# Fitting an antibody to translation initiation factor 2 subunit beta

The target is translation initiation factor 2 subunit beta from Candidatus Lokiarchaeota, or possibly one domain of it: MSEEEYTKLLDRAFEKIPEGFHETDRWKIPTARLEFEGKNTLIVNFKEIIENLKRDDKHFIKFILQEVGTAGGIKGNKAILKGKQKLSTIDRLIKNYCEKFVICETCLKPDTVIIKEGRSHLLVCHACGTRHPVKL

The starting binder is an antibody Fv: VH: EVQLVQSGAEVKKPGSSVKVSCKASGGTLRNLAVNWVRQAPGQGLEWMGGIKRIFDTTNYAQKFQGRVTITADESTSTAYMELSSLRSEDTAVYFCARGPSDKKNNGTIWGQGTMVTVSS VL: QSVLTQPPSASGTPGLRVTISCSGSSSKIEDLAINWYQHLPGTAPKLLIHSNNRRPSGVPDRFSGSKSGTSASLAISGLQSEDEADYYCAARDSDTGRTVFGGGTKLTVL

Backbone model:
């Protein structure tokens, strides 16, 4: 699915939500649930996190792996990271990802999409209309 | 409908501290960024810092790092800016500002300003 | 730290168009979302333009913003005497979370 098609689908979905049904006032930054498998860490609610963020799963896991400084990837509905990782570290990185790529820096609402405009990407907020450049 | 109401003007001596409050009326500061901006006489607008409660973060302008503390109390919908070790050049009008809440109200909401005068 | 540079003053004739420039000291103004504020003496600042070229509700369409290359501009068409004010560009540095205002431009309407 192209990014333009994704943006169009999101716009239609928000258009059809009843006025009193906007969940953005109750949205919270998701937190991880961790399990350990040998010397590895599993984010067992990885798919739920991605669905909550409405962002590309590969982009998200790449960010986490780079910030931790370890190898890993997507394993079904879970993510696997080499090494035993602290929950507080993973939750902080999820928060950092949201600040950079999900939360509008102007109104602090999560009602955002990333669109491609030329060679650039924009974080577009559907709650306040702010648009600002973002580096993926 | 939403207004930011700041505390009244203050006269302070050099070396003391000032704490300016900023209360949301008819709305909330929950999950919204609050920024503090000042203007000294004959000078331009100067950003001092801001607080984002959703991330539990504060950011300060480098010039004020170590002298300014910005906090918020969600239960009273009030943000605070405290500036310590006051100097005469800190004489200014201090504004709080909240970001937009929706497409209809997509401007910045400002407090009325608080005059702080630092003199001996 | 980023610096936004504006001319200290500008003037225009009622009914005509005036532009106010804003340039970055770094080569990265193209990566910033530029806001413009109007500041009338004795009042709080007012947001005129956000996201380089978008107007918030209630701002007349004679105010417009643009960004090209290393500079941004605020344009005011149909200039009116009440447009006499100070105008500031501003941007947020995403790496530090800090906001920077330009030095301001005092607009005189002649």

Binder residues are marked HC (heavy chain) or LC (light chain) and numbered sequentially along each chain; unmarked residues belong to the target. All structures and effects here are a structural model's predictions, plausible but untested by experiment.

The site spans helices, loops and strands. Initially, HC Phe55 lies against Ile29, Lys95, Glu99 and Ile103, while HC Lys52 and LC Arg92 form salt bridges with Glu99 and Glu105, respectively. The third HC loop meets Thr106, Lys109 and Cys128, and the second LC loop meets Arg131. Each variant is built from and compared with the best design so far, called the reference.

## 1. HC positions 102 and 103

What follows from changing HC aspartate 102 to phenylalanine and HC lysine 103 to asparagine? The pair is predicted to be severely damaging. HC Asp102 only brushes Ala127 and Cys128, while HC Lys103 rests against His126 and Cys128 and makes a backbone hydrogen bond with Ala127. The variant cannot be placed reliably, leaving the cause unclear.

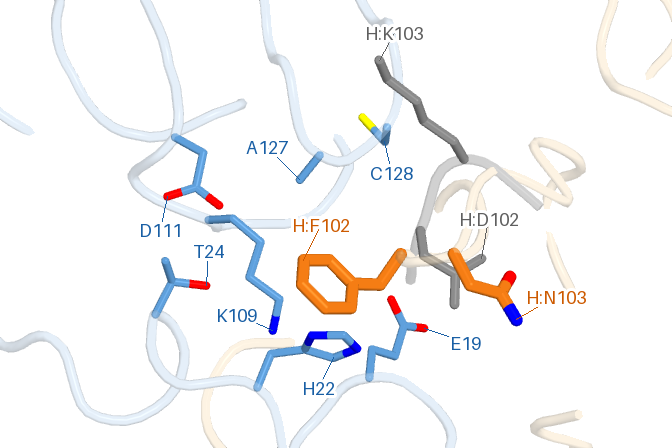
HC aspartate 102 to phenylalanine and HC lysine 103 to asparagine near Ala127 and Cys128, with old side chains gray, new ones orange and target residues blue. Dashes in these pictures mark polar contacts in a single prediction; the text follows the consensus of the predictions, so the two can differ.

## 2. HC position 52

How does HC lysine 52 to glycine fare? Severe damage is predicted. The lysine pairs its charge with Glu99 and lies against Leu108, and without it no dependable pose emerges. Glycine offers neither charge nor side-chain surface and may also loosen the loop, so any of these could contribute.

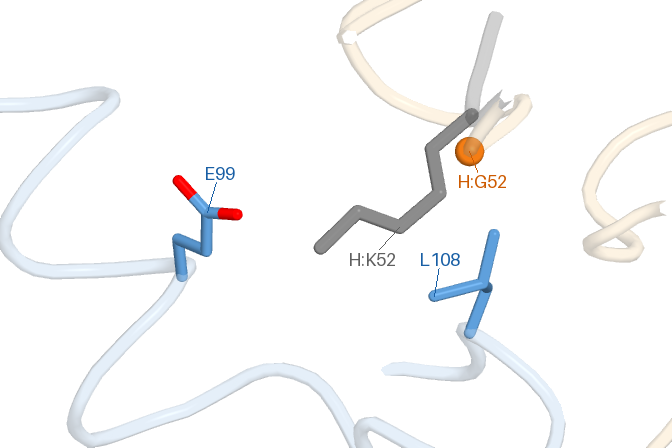
HC lysine 52 to glycine near Glu99 and Leu108, with the variant laid onto the earlier pose.

## 3. HC position 103

What about HC lysine 103 to proline? This is predicted to be tolerated, with no net change, and the reference stays. Proline has no backbone NH to donate and keeps only a faint touch on Ala127, while LC His50 gains contact with Gly129. The lysine's contacts therefore seem dispensable.

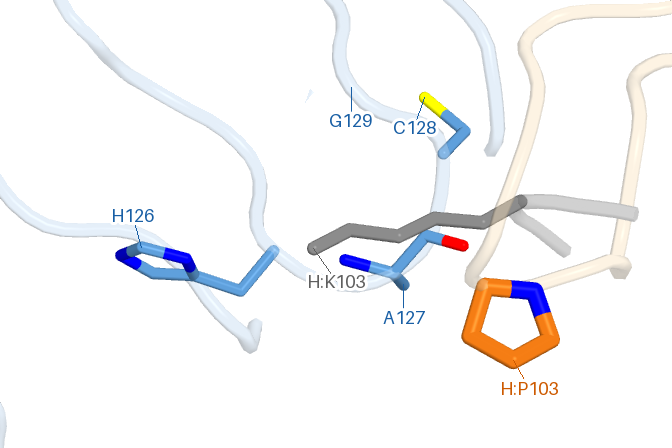
HC lysine 103 to proline beside His126, Ala127, Cys128 and Gly129.

## 4. HC positions 53 and 103, LC position 97

What happens with HC arginine 53 to proline, HC lysine 103 to proline and LC glycine 97 to lysine together? The combination is predicted to be advantageous and becomes the reference.

Neither HC Arg53 nor LC Gly97 has a steady contact beforehand. Now HC Pro53 grazes Leu108, neighboring HC Ile54 settles against that leucine, and LC Lys97 brings a complementary charge to Glu99. HC Pro103 again just touches Ala127. Since that change is neutral alone, the other two probably contribute, though their shares are unknown.

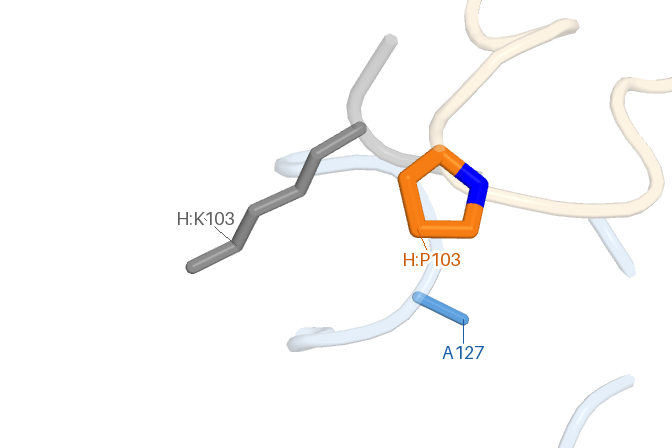
HC lysine 103 to proline near Ala127, with the old binder laid onto the new pose.

## 5. LC position 99

Does LC threonine 99 to histidine make a difference? It is predicted to be advantageous, and the histidine is carried forward. Neither residue touches the target steadily, so the contacts do not explain the gain.

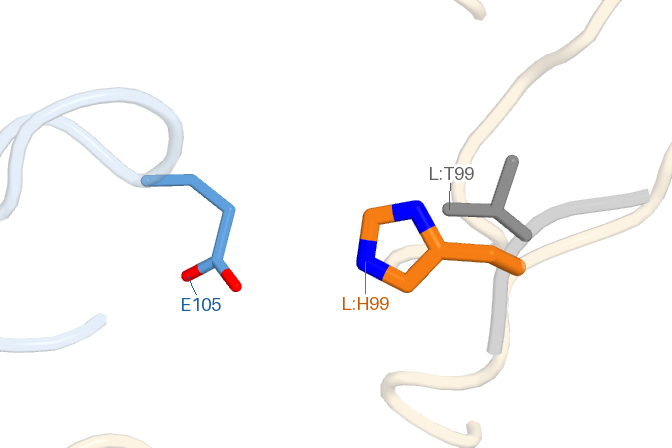
LC threonine 99 to histidine, shown with Glu105.

## 6. HC position 32

What does HC leucine 32 to tyrosine do? The prediction is that it is tolerated but neutral, so the leucine stays. Faint contacts with Cys107 and Leu108 give way to packing and a hydrogen bond with Lys109. A new hydrogen bond need not pay off, perhaps because both partners must give up water to form it.

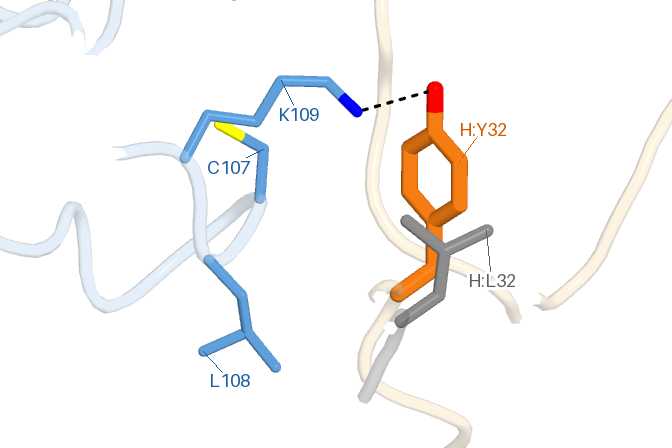
HC leucine 32 to tyrosine near Cys107, Leu108 and Lys109.

## 7. HC positions 54 and 100, LC position 92

What comes of HC isoleucine 54 to leucine, HC proline 100 to serine and LC arginine 92 to tyrosine? Together they are predicted to be severely damaging.

HC Ile54 reaches Trp27, Ile29, Ile103 and Leu108, whereas leucine keeps only Ile29. Serine loses the proline's hold on Thr106, Cys107 and Cys128, and tyrosine stays against Glu105 without the salt bridge. The pose shifts, and LC Lys97 leaves Glu99. Lost nonpolar packing is a plausible cause, but no single change can be blamed.

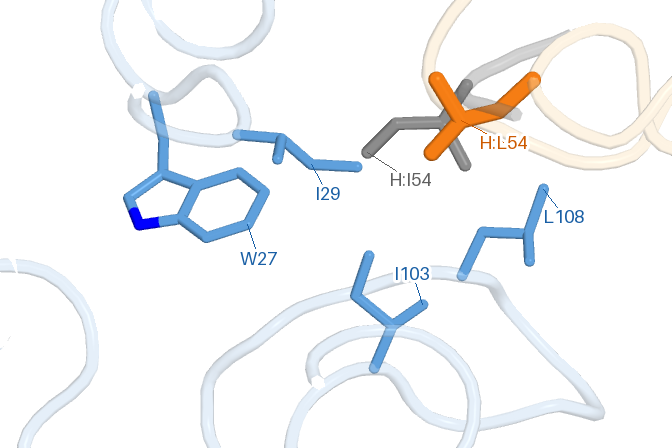
HC isoleucine 54 to leucine among Trp27, Ile29, Ile103 and Leu108.

## 8. HC positions 31 and 54, LC position 92

And HC asparagine 31 to lysine, HC isoleucine 54 to methionine and LC arginine 92 to glutamine? This set is predicted to be damaging.

HC position 31 remains peripheral, methionine merely skims Lys95 and Leu108, and glutamine hardly reaches Glu105. In the shifted pose, HC Thr57 gains a hydrogen bond to Glu99, but LC Asp31 loses its salt bridge with Lys135 and LC Lys97 leaves Glu99. Flexible methionine may fit the nonpolar patch less well than branched isoleucine.

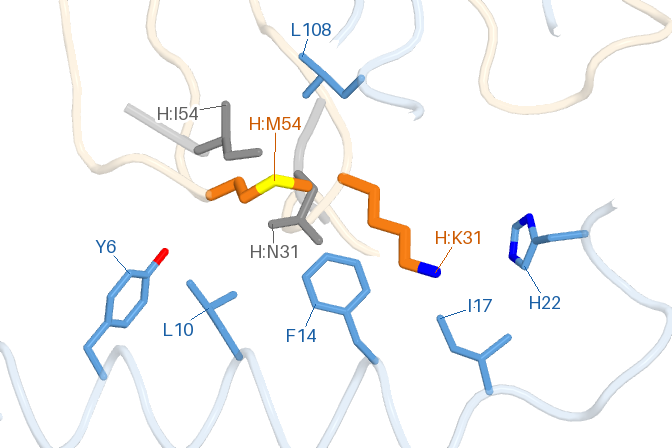
HC isoleucine 54 to methionine and HC asparagine 31 to lysine, shown with Phe14, His22 and Leu108, with the old binder laid onto the new pose.

## 9. HC positions 53 and 54, LC position 31

Where do HC proline 53 to alanine, HC isoleucine 54 to proline and LC aspartate 31 to serine lead? They are predicted to be severely damaging. The changes remove a light touch on Leu108, the isoleucine that covers the Trp27 patch, and the charge paired with Lys135. Moving the proline could also reshape the loop, but without a trustworthy pose this remains conjecture.

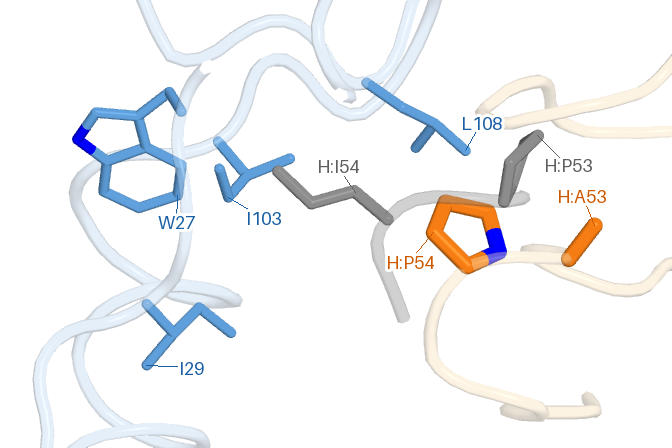
HC isoleucine 54 to proline and HC proline 53 to alanine near Trp27, Ile29, Ile103 and Leu108.

## 10. HC position 100, LC position 54

How do HC proline 100 to methionine and LC arginine 54 to glutamine perform? The model predicts a damaging effect.

Glutamine removes a positive charge from beside Arg131, which might help, but it also gives up most of that contact. Methionine, like serine earlier, fails to keep the proline's contacts. The pose moves, bringing HC Pro103 onto Cys128 and Thr130 while HC Ile54 leaves Trp27 and Leu108. The compact ring of HC Pro100 may matter more than hydrophobicity alone.

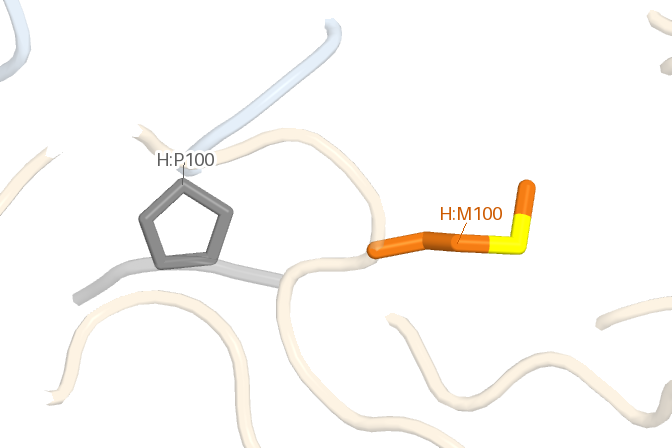
HC proline 100 to methionine, with the old binder laid onto the new pose and no target residue close enough to draw.

## 11. LC positions 52 and 92

What results from LC asparagine 52 to aspartate with LC arginine 92 to tyrosine? This variant is predicted to be advantageous and takes over as the reference.

LC position 52 has no steady contact in either form. Tyrosine lies against Glu105 without the arginine's salt bridge, and HC Pro103 leaves Ala127. These contacts do not account for the gain, but they suggest that the bridge is optional and that variant 7 suffers mainly from its HC changes.

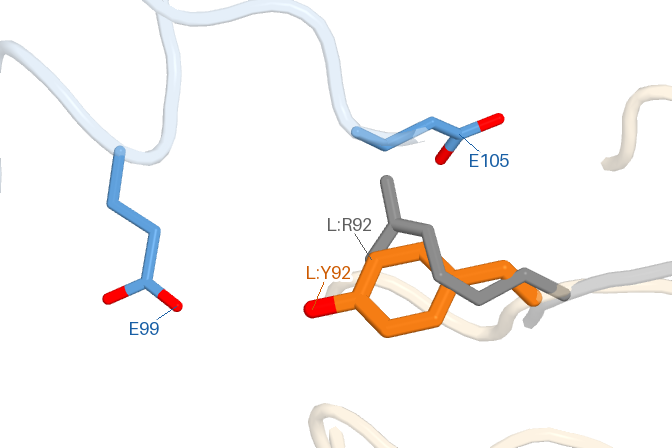
LC arginine 92 to tyrosine near Glu99 and Glu105.

## 12. HC position 101

What is the effect of HC serine 101 to aspartate? It is predicted to be severely damaging. In the reference, the serine hydrogen-bonds to Glu19 and has a backbone hydrogen bond with Lys109. Aspartate loses both, only grazing Lys109 and Ala127. Replacing a hydroxyl donor with a negative charge probably suits the neighboring glutamate poorly.

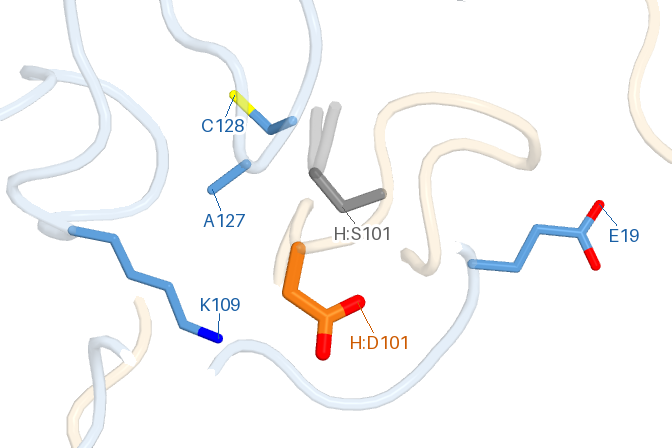
HC serine 101 to aspartate near Glu19, Lys109, Ala127 and Cys128.

## 13. HC positions 52 and 54, LC position 30

What if the changes are HC lysine 52 to arginine, HC isoleucine 54 to leucine and LC glutamate 30 to leucine? Severe damage is the prediction. The original residues respectively bridge to Glu99, cover the Trp27 patch and brush Pro133; the variant has no reliable pose. Both HC changes preserve the general chemistry, so shape may matter, although the LC change cannot be excluded.

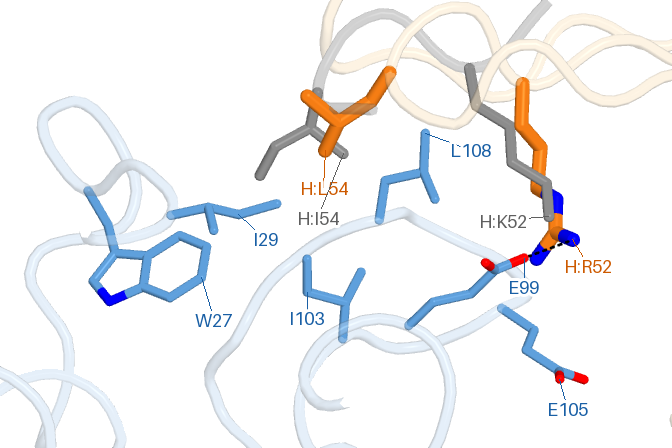
HC isoleucine 54 to leucine and HC lysine 52 to arginine near Trp27, Ile29, Glu99 and Leu108.

## 14. HC positions 28 and 101, LC position 97

How does the design respond to HC threonine 28 to proline, HC serine 101 to isoleucine and LC lysine 97 to arginine? The trio is predicted to be damaging.

Both HC changes forfeit hydrogen bonds to Glu19, and the isoleucine meets Thr106 instead. Arginine preserves the salt bridge that LC Lys97 now makes with Glu99. Elsewhere, HC Lys52 and HC Ile54 leave Leu108. Losing the hold on Glu19, as in variant 12, is a likely contributor.

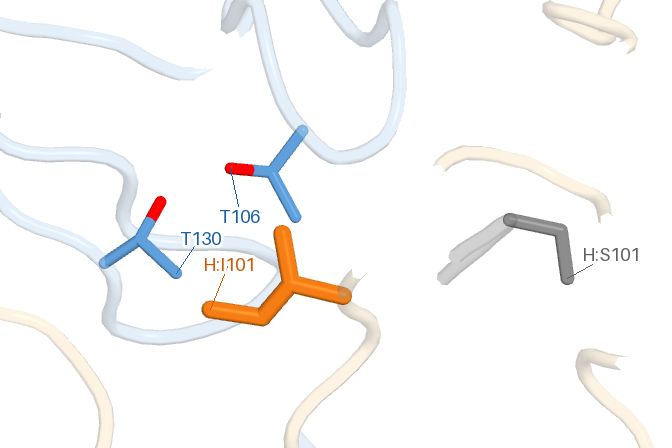
HC serine 101 to isoleucine with Thr106 and Thr130, with the old binder laid onto the new pose.

## 15. HC positions 55 and 103

What do HC phenylalanine 55 to tryptophan and HC proline 103 to valine bring? They are predicted to be severely damaging.

Tryptophan gives up Cys98 and Glu99, reaches Trp27 and Leu108, and forms hydrogen bonds with Lys95 and Leu108. Valine engages Ala127 and Cys128, where proline has no steady contact. However, HC Lys52 loses its bridge to Glu99, and HC Ile54 loses Trp27 and Ile29. The larger ring may gain its contacts by displacing its neighbors.

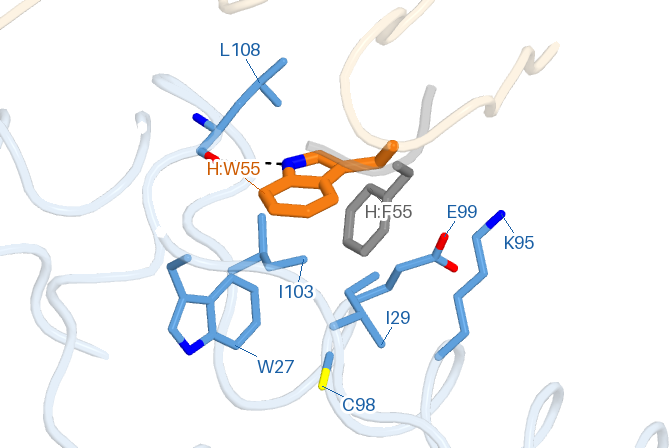
HC phenylalanine 55 to tryptophan among Trp27, Ile29, Lys95, Glu99 and Leu108.

## What the target wants from a binder

The best design overall is variant 11: VH: EVQLVQSGAEVKKPGSSVKVSCKASGGTLRNLAVNWVRQAPGQGLEWMGGIKPIFDTTNYAQKFQGRVTITADESTSTAYMELSSLRSEDTAVYFCARGPSDPKNNGTIWGQGTMVTVSS VL: QSVLTQPPSASGTPGLRVTISCSGSSSKIEDLAINWYQHLPGTAPKLLIHSDNRRPSGVPDRFSGSKSGTSASLAISGLQSEDEADYYCAAYDSDTKRHVFGGGTKLTVL

It carries HC Pro53 and HC Pro103, with LC Asp52, LC Tyr92, LC Lys97 and LC His99. It is predicted to be far better than the start, with a confidently modelled interface.

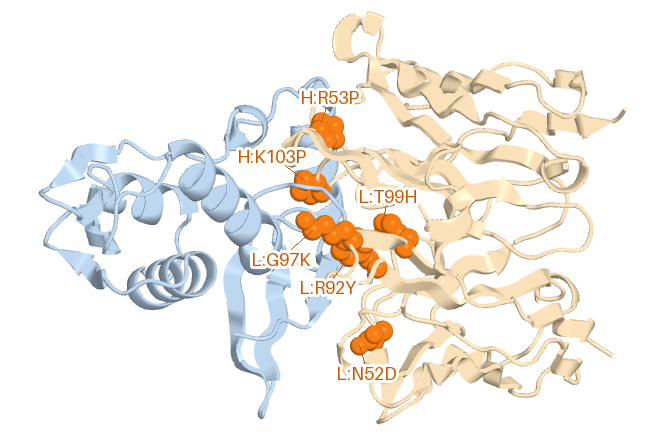
The whole final complex, with the target pale blue, the binder pale orange and side chains that differ from the start as orange spheres.

The predictions favor a closely fitted nonpolar center: branched HC Ile54 against Trp27, Ile29 and Leu108, aromatic HC Phe55 against Ile29, Ile103 and the helix bearing Glu99, and compact HC Pro100 against Thr106 and Cys107. Support for these comes from variants with several changes at once.

Around that center, they favor positive charge at Glu99, from HC Lys52 and LC Lys97, and a small hydroxyl at HC position 101 for Glu19, which HC Thr28 and HC Arg98 also engage. LC Asp31 pairs with Lys135, and LC Ser51 hydrogen-bonds to the backbone of Arg131. There is more freedom at HC positions 32 and 103, and LC position 92 needs no charge.

The predictions argue most directly against removing the side chain of HC Lys52 or placing an acid at HC position 101. They also discourage reshaping HC positions 54, 55 and 100, even with similar chemistry, and adding contacts at the expense of those already holding Glu99 and the nonpolar patch.